# Mutating a minibinder against a cytochrome c domain protein

A protein surface that mixes aromatic rings, histidines and charged groups poses an awkward chemical problem. A binder must cover the oily parts while repaying the polar ones for the water they lose, and it must do so across both loops and helices. Such was the site on this target, a cytochrome c domain-containing protein from Pseudomonadota.

Target sequence: MKFTVRPLFITFAMVSVLSACGDSLNSADANNAKAVALGEKLYAAKCAECHGKNLEGQPEWRSLKEDGTLPAPPHDDSGHTWHHDDQLLFKYTKLGGAGIAPPSFKSAMPAFGADLSDSDIWAVLSYIKSRWSPQAQARQAQLNKQP

The starting minibinder, 63 residues long: MKLPENFSKEDKEAYKAIVDRIDARREAIRNAGENTLESIEAISRLYTRLEEILYKYARMAAF

In silico complex, binder last:
């Protein structure tokens, strides 16, 4: 005597999601601790030589050098990075100054799109934002809401 | 301070004056020990004026 019916439990336990594949960043967020930690490492490796380990920029950054370029500005409150919205900051980092600025402006800011992924660029920007005062962050957030 | 040679004398002077105003406002923030949204917005407007000068000549030179 044999029963041919076997109870099959098809565990529908798969849908959980896919967050693990979604580690890519698509925005700058000073409150995302993982993004900020990655951004700090990338900033030290790729940005700090010009923009300063403490985001302080170069001396006399508002005056032309002999080669006709401006020195790297500060990325802290004392500069003007927080005066620009996220999309502009992303494009500047990815395409470089020459990719964005009119031809009459010489820029020494390289394009990082070949060296850094888009997610890496968002991580760097998340780190930079995390170093701003709350007031500079609030001002910059207003710029991001404008159409 | 060295600015692009195609800037007019008036725009070079305006640029330098705006930089001095930004520096004075940042010094006042350091001395007062407070950084307010109003003070940051005032500095932001000064940077807008600086950028307008810079891009005025960039657009003209593009022709």
């Amino acid at each position: 005597m044999k029963f041919t019916v076997r109870p099959l439990f098809i565990t529908f336990a798969m849908v959980s999601v896919l967050s693990a594949c979604g580690d890519s960043l698509n925005s700058a967020d000073a409150n995302n601790a993982k993004a900020v930690a990655l951004g700090e490492k990338l900033y030290a490796a790729k940005c700090a030589e010009c923009h300063g380990k403490n985001l302080e920029g170069q001396p006399e950054w508002r005056s032309l050098k002999e080669d006709g370029t401006l020195p790297a500005p500060p990325h802290d409150d004392s500069g003007h990075t927080w005066h620009h919205d996220d999309q502009l900051l992303f494009k500047y980092t990815k395409l470089g100054g020459a990719g964005i600025a009119p031809p009459s402006f010489k820029s020494a800011m390289p394009a990082f799109g070949a060296d850094l992924s888009d997610s890496d660029i968002w991580a760097v920007l998340s780190y930079i934002k995390s170093r701003w005062s709350p007031q500079a962050q609030a001002r910059q957030a207003q710029l991001n809401k404008q159409p | 301070m060295k600015l692009p040679e195609n800037f007019s004398k008036e725009d070079k002077e305006a640029y330098k004056a705006i930089v001095d105003r930004i520096d004075a406002r940042r010094e006042a923030i350091r001395n007062a020990g407070e950084n307010t949204l109003e003070s940051i917005e005032a500095i932001s407007r000064l940077y807008t004026r600086l950028e307008e000068i810079l891009y005025k000549y960039a657009r003209m030179a593009a022709f």

All structures and binding outcomes here were predictions, with no affinity measurements behind them. In the starting model, the binder's second helix lay along target H80, W82 and H83, while its first helix reached target R62 and D77. Each mutant was made from the incumbent, the best design so far, and compared with it. Mutations always refer to the binder.

## Mutant 1: I22M/T48A

I22M/T48A was expected to weaken the complex greatly. Binder I22, on the first helix, had only grazed target R62, whereas T48, on the second, had hydrogen-bonded to target H83. Alanine has no hydroxyl for that bond, which made it a plausible culprit. However, the mutant could not be placed reliably on the target, and neither mutation was tested alone. Both were dropped.

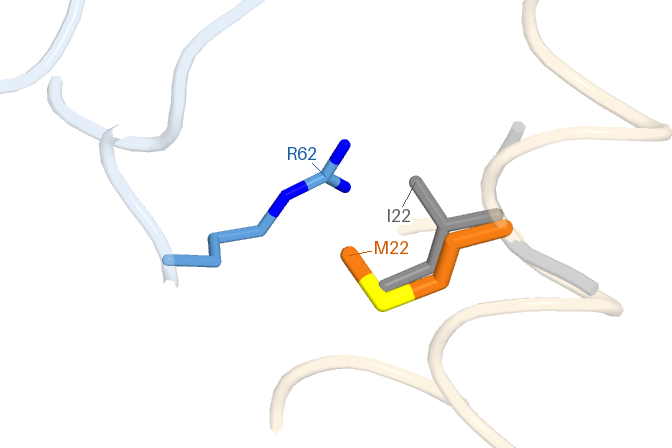
I22M near target R62, with the mutant laid onto the earlier pose, the old side chain in gray, the new one in orange and the target in blue. Dashes in these pictures mark polar contacts in a single prediction; the text goes by what most predictions agree on, which may be fewer bonds.

## Mutant 2: S44D

Predicted affinity following S44D turned out lower. Binder S44, on the second helix, had rested against target W82 and hydrogen-bonded to target H83 and R139. Aspartate can pair with arginine, but it is larger than serine and costlier to strip of water. Either property might have mattered, though no dependable pose emerged to show how. Serine stayed.

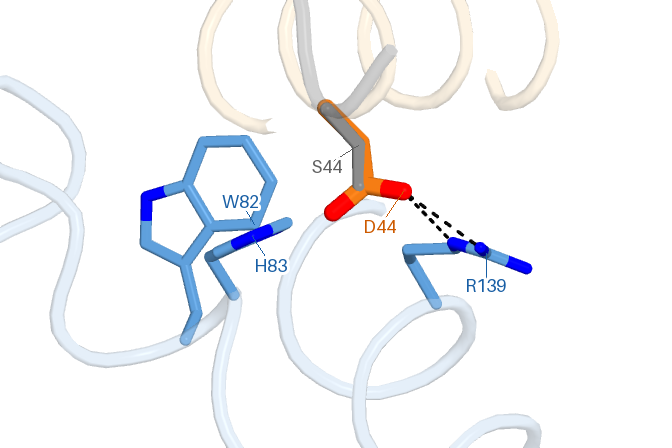
S44D beside target W82, H83 and R139.

## Mutant 3: Y47T

The Y47T mutant was classified, by prediction, as strongly affinity-reducing. Binder Y47 had extended from the second helix to lie against target W61, G79, H80 and H83. Threonine keeps a hydroxyl but lacks the broad ring, so it probably could not span that surface. The model found no convincing arrangement for this complex, and the incumbent stood.

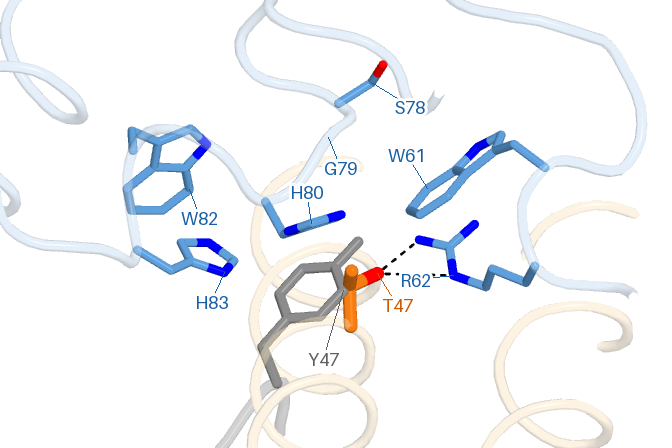
Y47T among target residues including W61, G79, H80 and H83.

## Mutant 4: L3M/Y47E

What L3M/Y47E did to computed binding, relative to the incumbent, was reduce it sharply. Binder L3, in the opening loop, had made only glancing contact with target R62 and L64. Y47E put a carboxylate where an aromatic ring had been closely engaged. Given Y47T, loss of the ring seemed the likelier cause, although L3M was not isolated and the mutant's placement was uncertain. Neither mutation was kept.

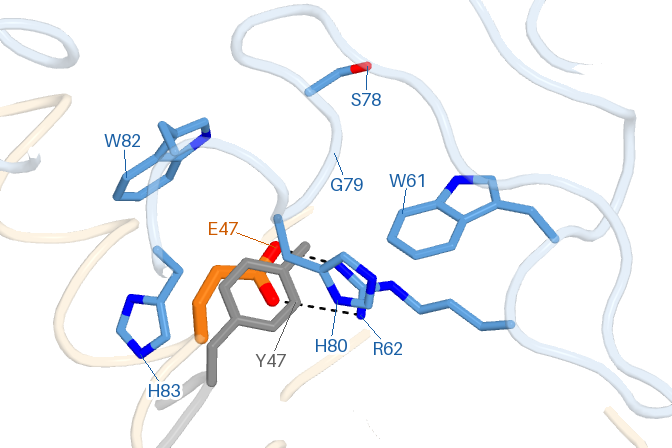
Y47E with nearby target residues including W61, H80, W82 and H83.

## Mutant 5: A62I

On the matter of A62I, predicted binding improved greatly. Binder A62, in the C-terminal tail, had held no lasting contact with the target. Isoleucine reached target H84, L88 and Y92, suggesting that its branched hydrocarbon covered a largely nonpolar patch beyond the reach of a methyl group.

Other contacts moved too. Binder R59 settled against target L64 and K106 and hydrogen-bonded to the backbone of target G68, while binder N35 lost its hydrogen bond to target D77. A better anchored tail may have organized its neighbours. The A62I mutant became the incumbent.

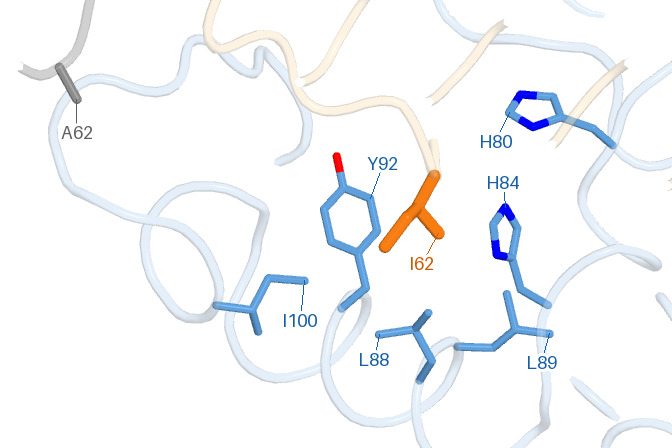
A62I near target H84, L88 and Y92, with the old binder laid onto the new pose.

## Mutant 6: D23G

D23G was expected to weaken the complex severely. Binder D23, on the first helix, had formed a salt bridge with target R62. Glycine removes the charge and also tends to destabilize helices through its backbone freedom. With no trustworthy pose for the mutant, these explanations could not be separated. Aspartate was retained.

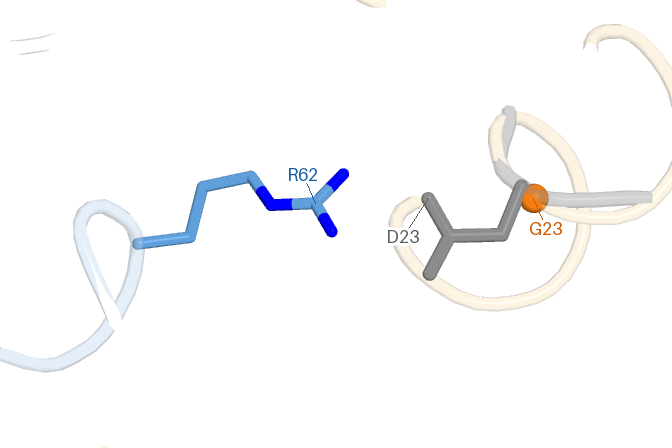
D23G opposite target R62, with the mutant laid onto the earlier pose.

## Mutant 7: I40F/F63M

Modelled affinity following I40F/F63M turned out higher. On the second helix, binder I40 had touched target W82, Q135 and R139. Phenylalanine kept those partners and added target D77 and A136. At the binder's last position, methionine preserved the packing of F63 against target H75, T81, L89 and Y92, but gave up contact with target M109 and a backbone hydrogen bond to Y92.

Binder L37 and E41 also gained contacts with target Q142, while binder N35 and M60 lost hydrogen bonds. The wider coverage by F40 was an attractive explanation, but the benefit could be assigned only to the pair. Both mutations joined A62I in the incumbent.

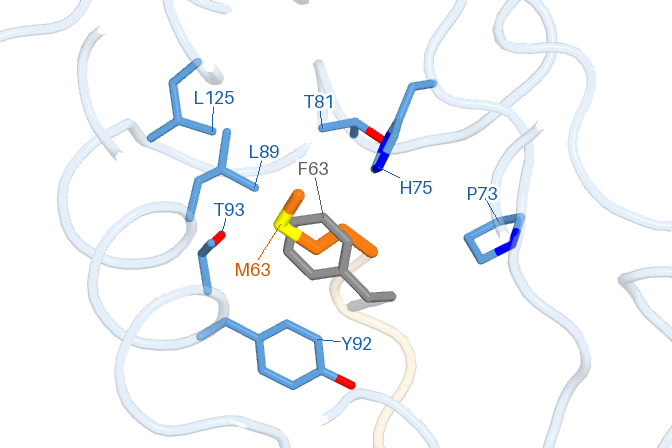
F63M among target residues including H75, T81, L89 and Y92.

## Mutant 8: A61Q

The prediction classified A61Q as roughly affinity-neutral. Binder A61, in the tail, had used its backbone to hydrogen-bond to target H80. Glutamine bonded to H80 and to the backbones of target W61 and P71, and lay against target L70, P73 and H80. These richer contacts brought no clear gain, perhaps because dehydrating and immobilizing a flexible amide cost about as much as they returned. Alanine stayed.

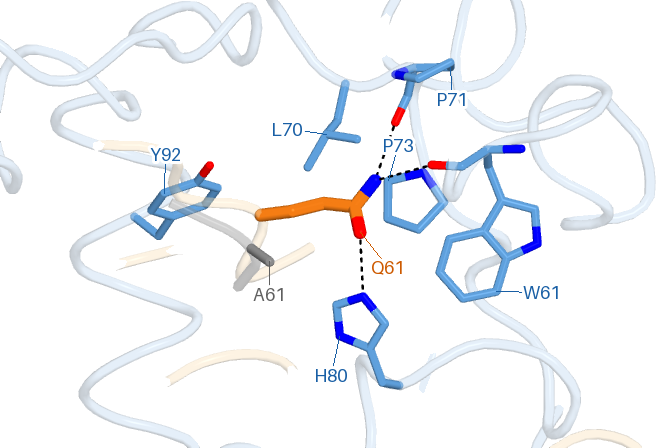
A61Q beside target W61, L70, P71, P73 and H80.

## Mutant 9: S44N

What S44N did to predicted binding was reduce it greatly. Like the incumbent's serine, asparagine hydrogen-bonded to target H83 and touched target R139, but it made no hydrogen bond to that arginine. Nearby, binder E41 lost its bond to target Q142. The longer amide may have disturbed a polar network suited to a small hydroxyl, despite a new backbone bond from binder I62 to target H84. The mutation was discarded.

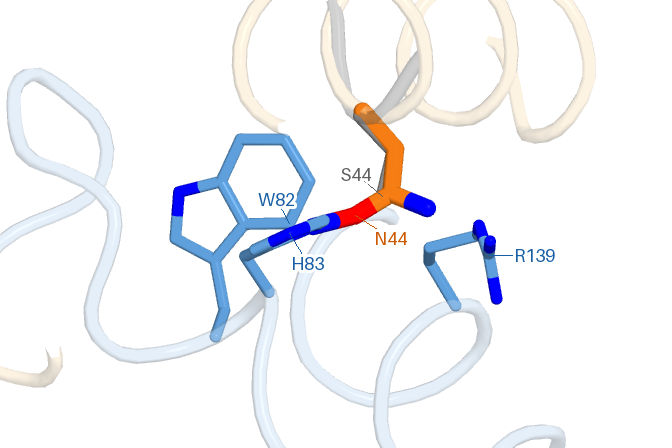
S44N next to target W82, H83 and R139.

## Mutant 10: I22L/Y47L

With I22L/Y47L, computed binding suffered heavily. Binder L22 lost even the faint contact that isoleucine had made with target R62. Binder L47 still met target H80 and H83, but touched target W82 in place of W61. The binder shifted, its Y15 losing a hydrogen bond to the backbone of target R62 and its R26 approaching the like charge of that arginine.

Hydrophobicity alone thus seemed insufficient at position 47, although I22L could have contributed. The incumbent was unchanged.

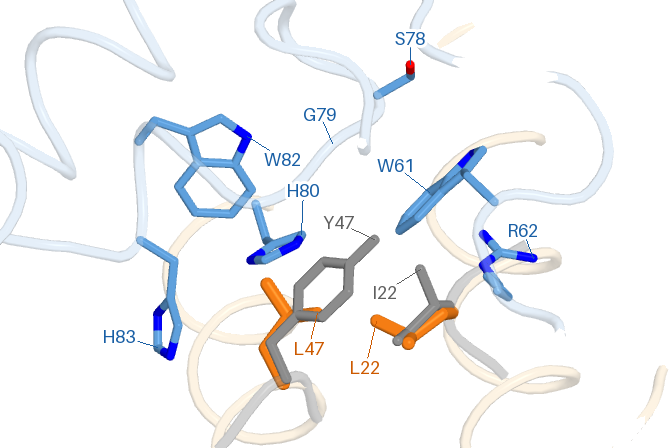
Y47L and I22L with target residues including W61, R62, H80, W82 and H83.

## Mutant 11: N35D/I62A

N35D/I62A was expected to weaken the complex. In the loop between the binder's helices, D35 kept the contact of N35 with target Q135 and added a backbone hydrogen bond to it. Returning binder position 62 to alanine erased the packing against target H84, L88 and Y92, and binder Y47 and T48 lost contacts as well. The earlier result for A62I alone pointed to this reversal as the probable cause. Neither mutation was carried forward.

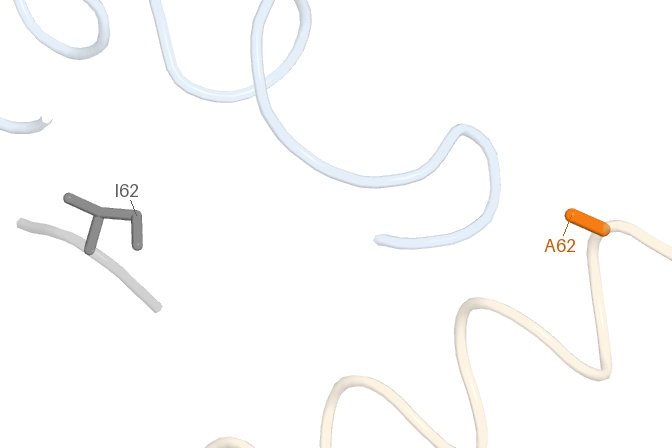
I62A, with the old binder laid onto the new pose and no target residue near enough to draw.

## Mutant 12: T36L/A58Q

Predicted affinity following T36L/A58Q turned out far lower. Binder T36, in the connecting loop, had merely brushed target Q135. Binder A58, in the tail, had sat against target F105 and shared a backbone-to-backbone hydrogen bond with target K106. Such a close approach may have left little room for glutamine, but the mutant gave no reliable pose and T36L could not be excluded. Both were dropped.

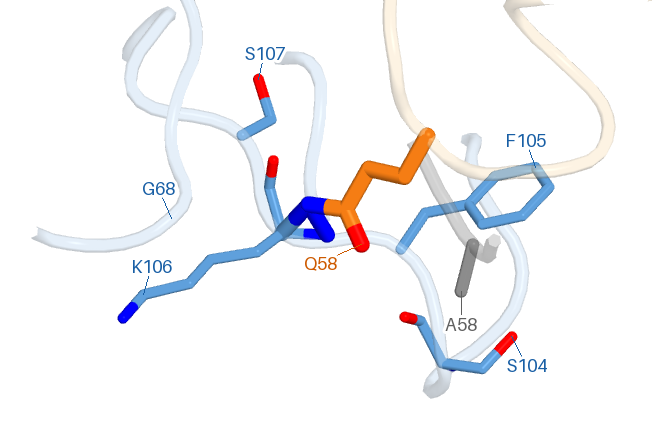
A58Q near target G68, S104, F105, K106 and S107.

## Mutant 13: D23E/L37M

The computed classification for D23E/L37M was affinity-reducing. Binder E23 preserved the salt bridge to target R62, and M37, on the second helix, kept leucine's contacts with target A138, R139 and Q142. The direct contacts therefore did not explain the decline. Longer, more flexible side chains may have nudged the fit, since binder Y47 exchanged its packing against target W61 for a hydrogen bond to target R62. The incumbent stood.

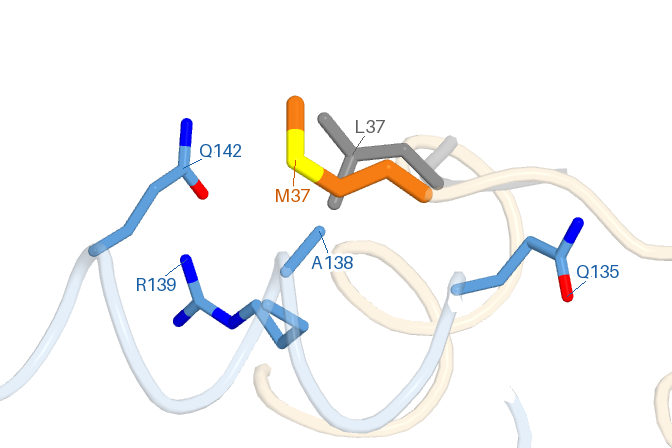
L37M against target Q135, A138, R139 and Q142.

## Mutant 14: S44D

What S44D did to modelled binding, now relative to an incumbent carrying I40F/A62I/F63M, was again reduce it. This time there was a pose to inspect. Binder D44 kept the hydrogen bond to target H83, touched target W82 and formed a salt bridge with target R139. As with S44N, however, binder E41 lost its bond to target Q142. Because the neutral amide had also fared poorly, size was a more consistent explanation than charge. Serine was retained.

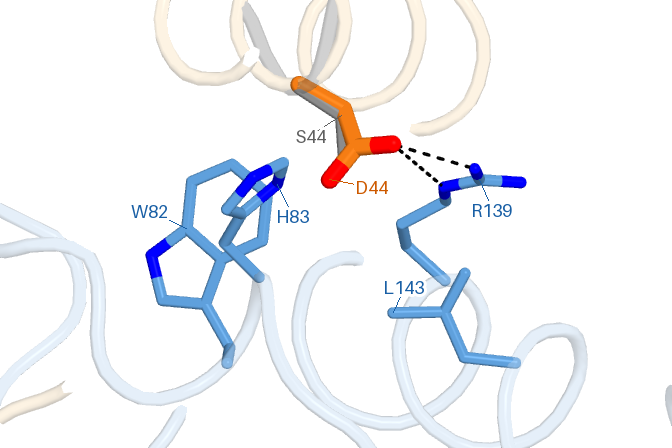
S44D with target W82, H83, R139 and L143.

## Mutant 15: R26K/I62M

As for R26K/I62M, predicted binding suffered greatly. Binder R26, on the first helix, had lain against target D77 and S78 and hydrogen-bonded to the D77 backbone. Lysine bonded to the S78 backbone instead and sat near the positive charge of target R62. Binder M62 held none of isoleucine's contacts with target H84, L88 and Y92, and the whole binder shifted. Repulsion, a loosened tail or both may have been responsible, and neither mutation was kept.

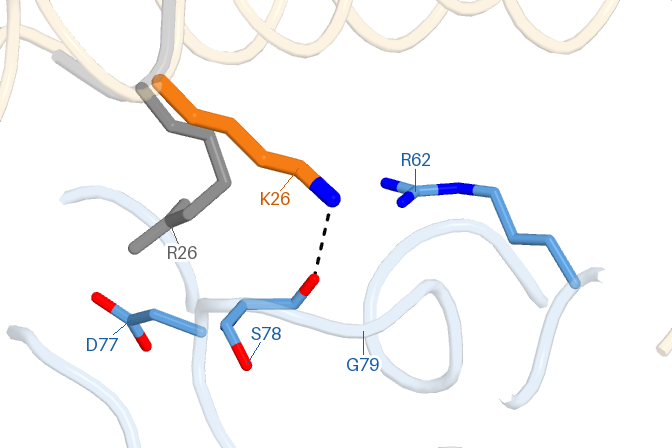
R26K near target R62, D77, S78 and G79.

## Mutant 16: M63I

M63I was expected to leave the strength of the complex essentially unchanged. At the binder's C-terminus, isoleucine kept methionine's contacts with target H75, T81 and Y92 and traded target L89 for M109. This patch apparently accepted more than one hydrophobic shape. Methionine stayed.

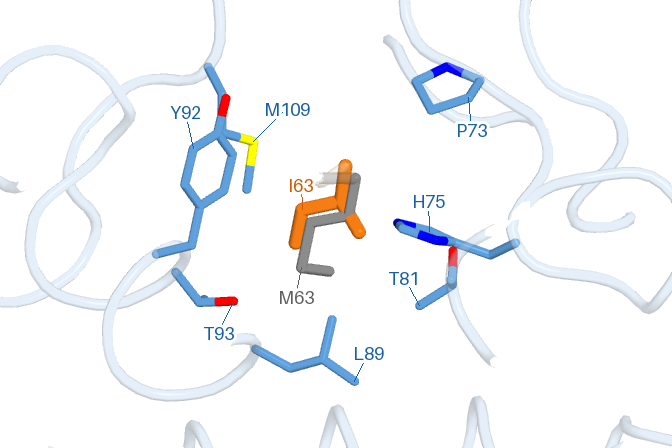
M63I among target H75, T81, L89, Y92 and M109.

## The final design

The best design overall was I40F/A62I/F63M. It was predicted to bind far better than the starting minibinder, and its interface was modelled with confidence.

Final sequence: MKLPENFSKEDKEAYKAIVDRIDARREAIRNAGENTLESFEAISRLYTRLEEILYKYARMAIM

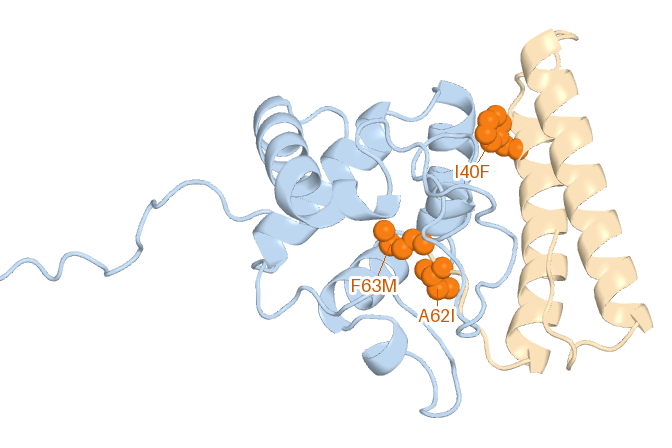
The whole final complex, with the target in pale blue, the binder in pale orange and the I40F/A62I/F63M side chains as orange spheres.

## What this target wants from a binder

The predictions favored a hydrophobic binder tail. Isoleucine at position 62, against target H84, L88 and Y92, gave the only gain traced to a single mutation, and neither alanine nor methionine held that patch. Binder position 63 accepted methionine or isoleucine about equally. Alanine sufficed at 61 and remained the safer choice at 58, where the two backbones met.

Along the binder's second helix, the favored pattern was tyrosine at 47 against target W61, H80 and H83, with a small serine at 44 bridging target H83 and R139. Binder F40 and L37 covered the target helix around R139, and binder T48 offered a hydroxyl to target H83, although the evidence for these came from paired mutations. On the first helix, the models favored aspartate at 23 facing target R62 and, less certainly, arginine at 26 reaching the backbone of target D77.

The changes to avoid, by these predictions, were removing the ring at binder position 47, enlarging the serine at 44, putting glycine at 23 and giving up isoleucine at 62. Conservative substitutions were not reliably safe, and an added hydrogen bond or salt bridge did not by itself raise predicted affinity.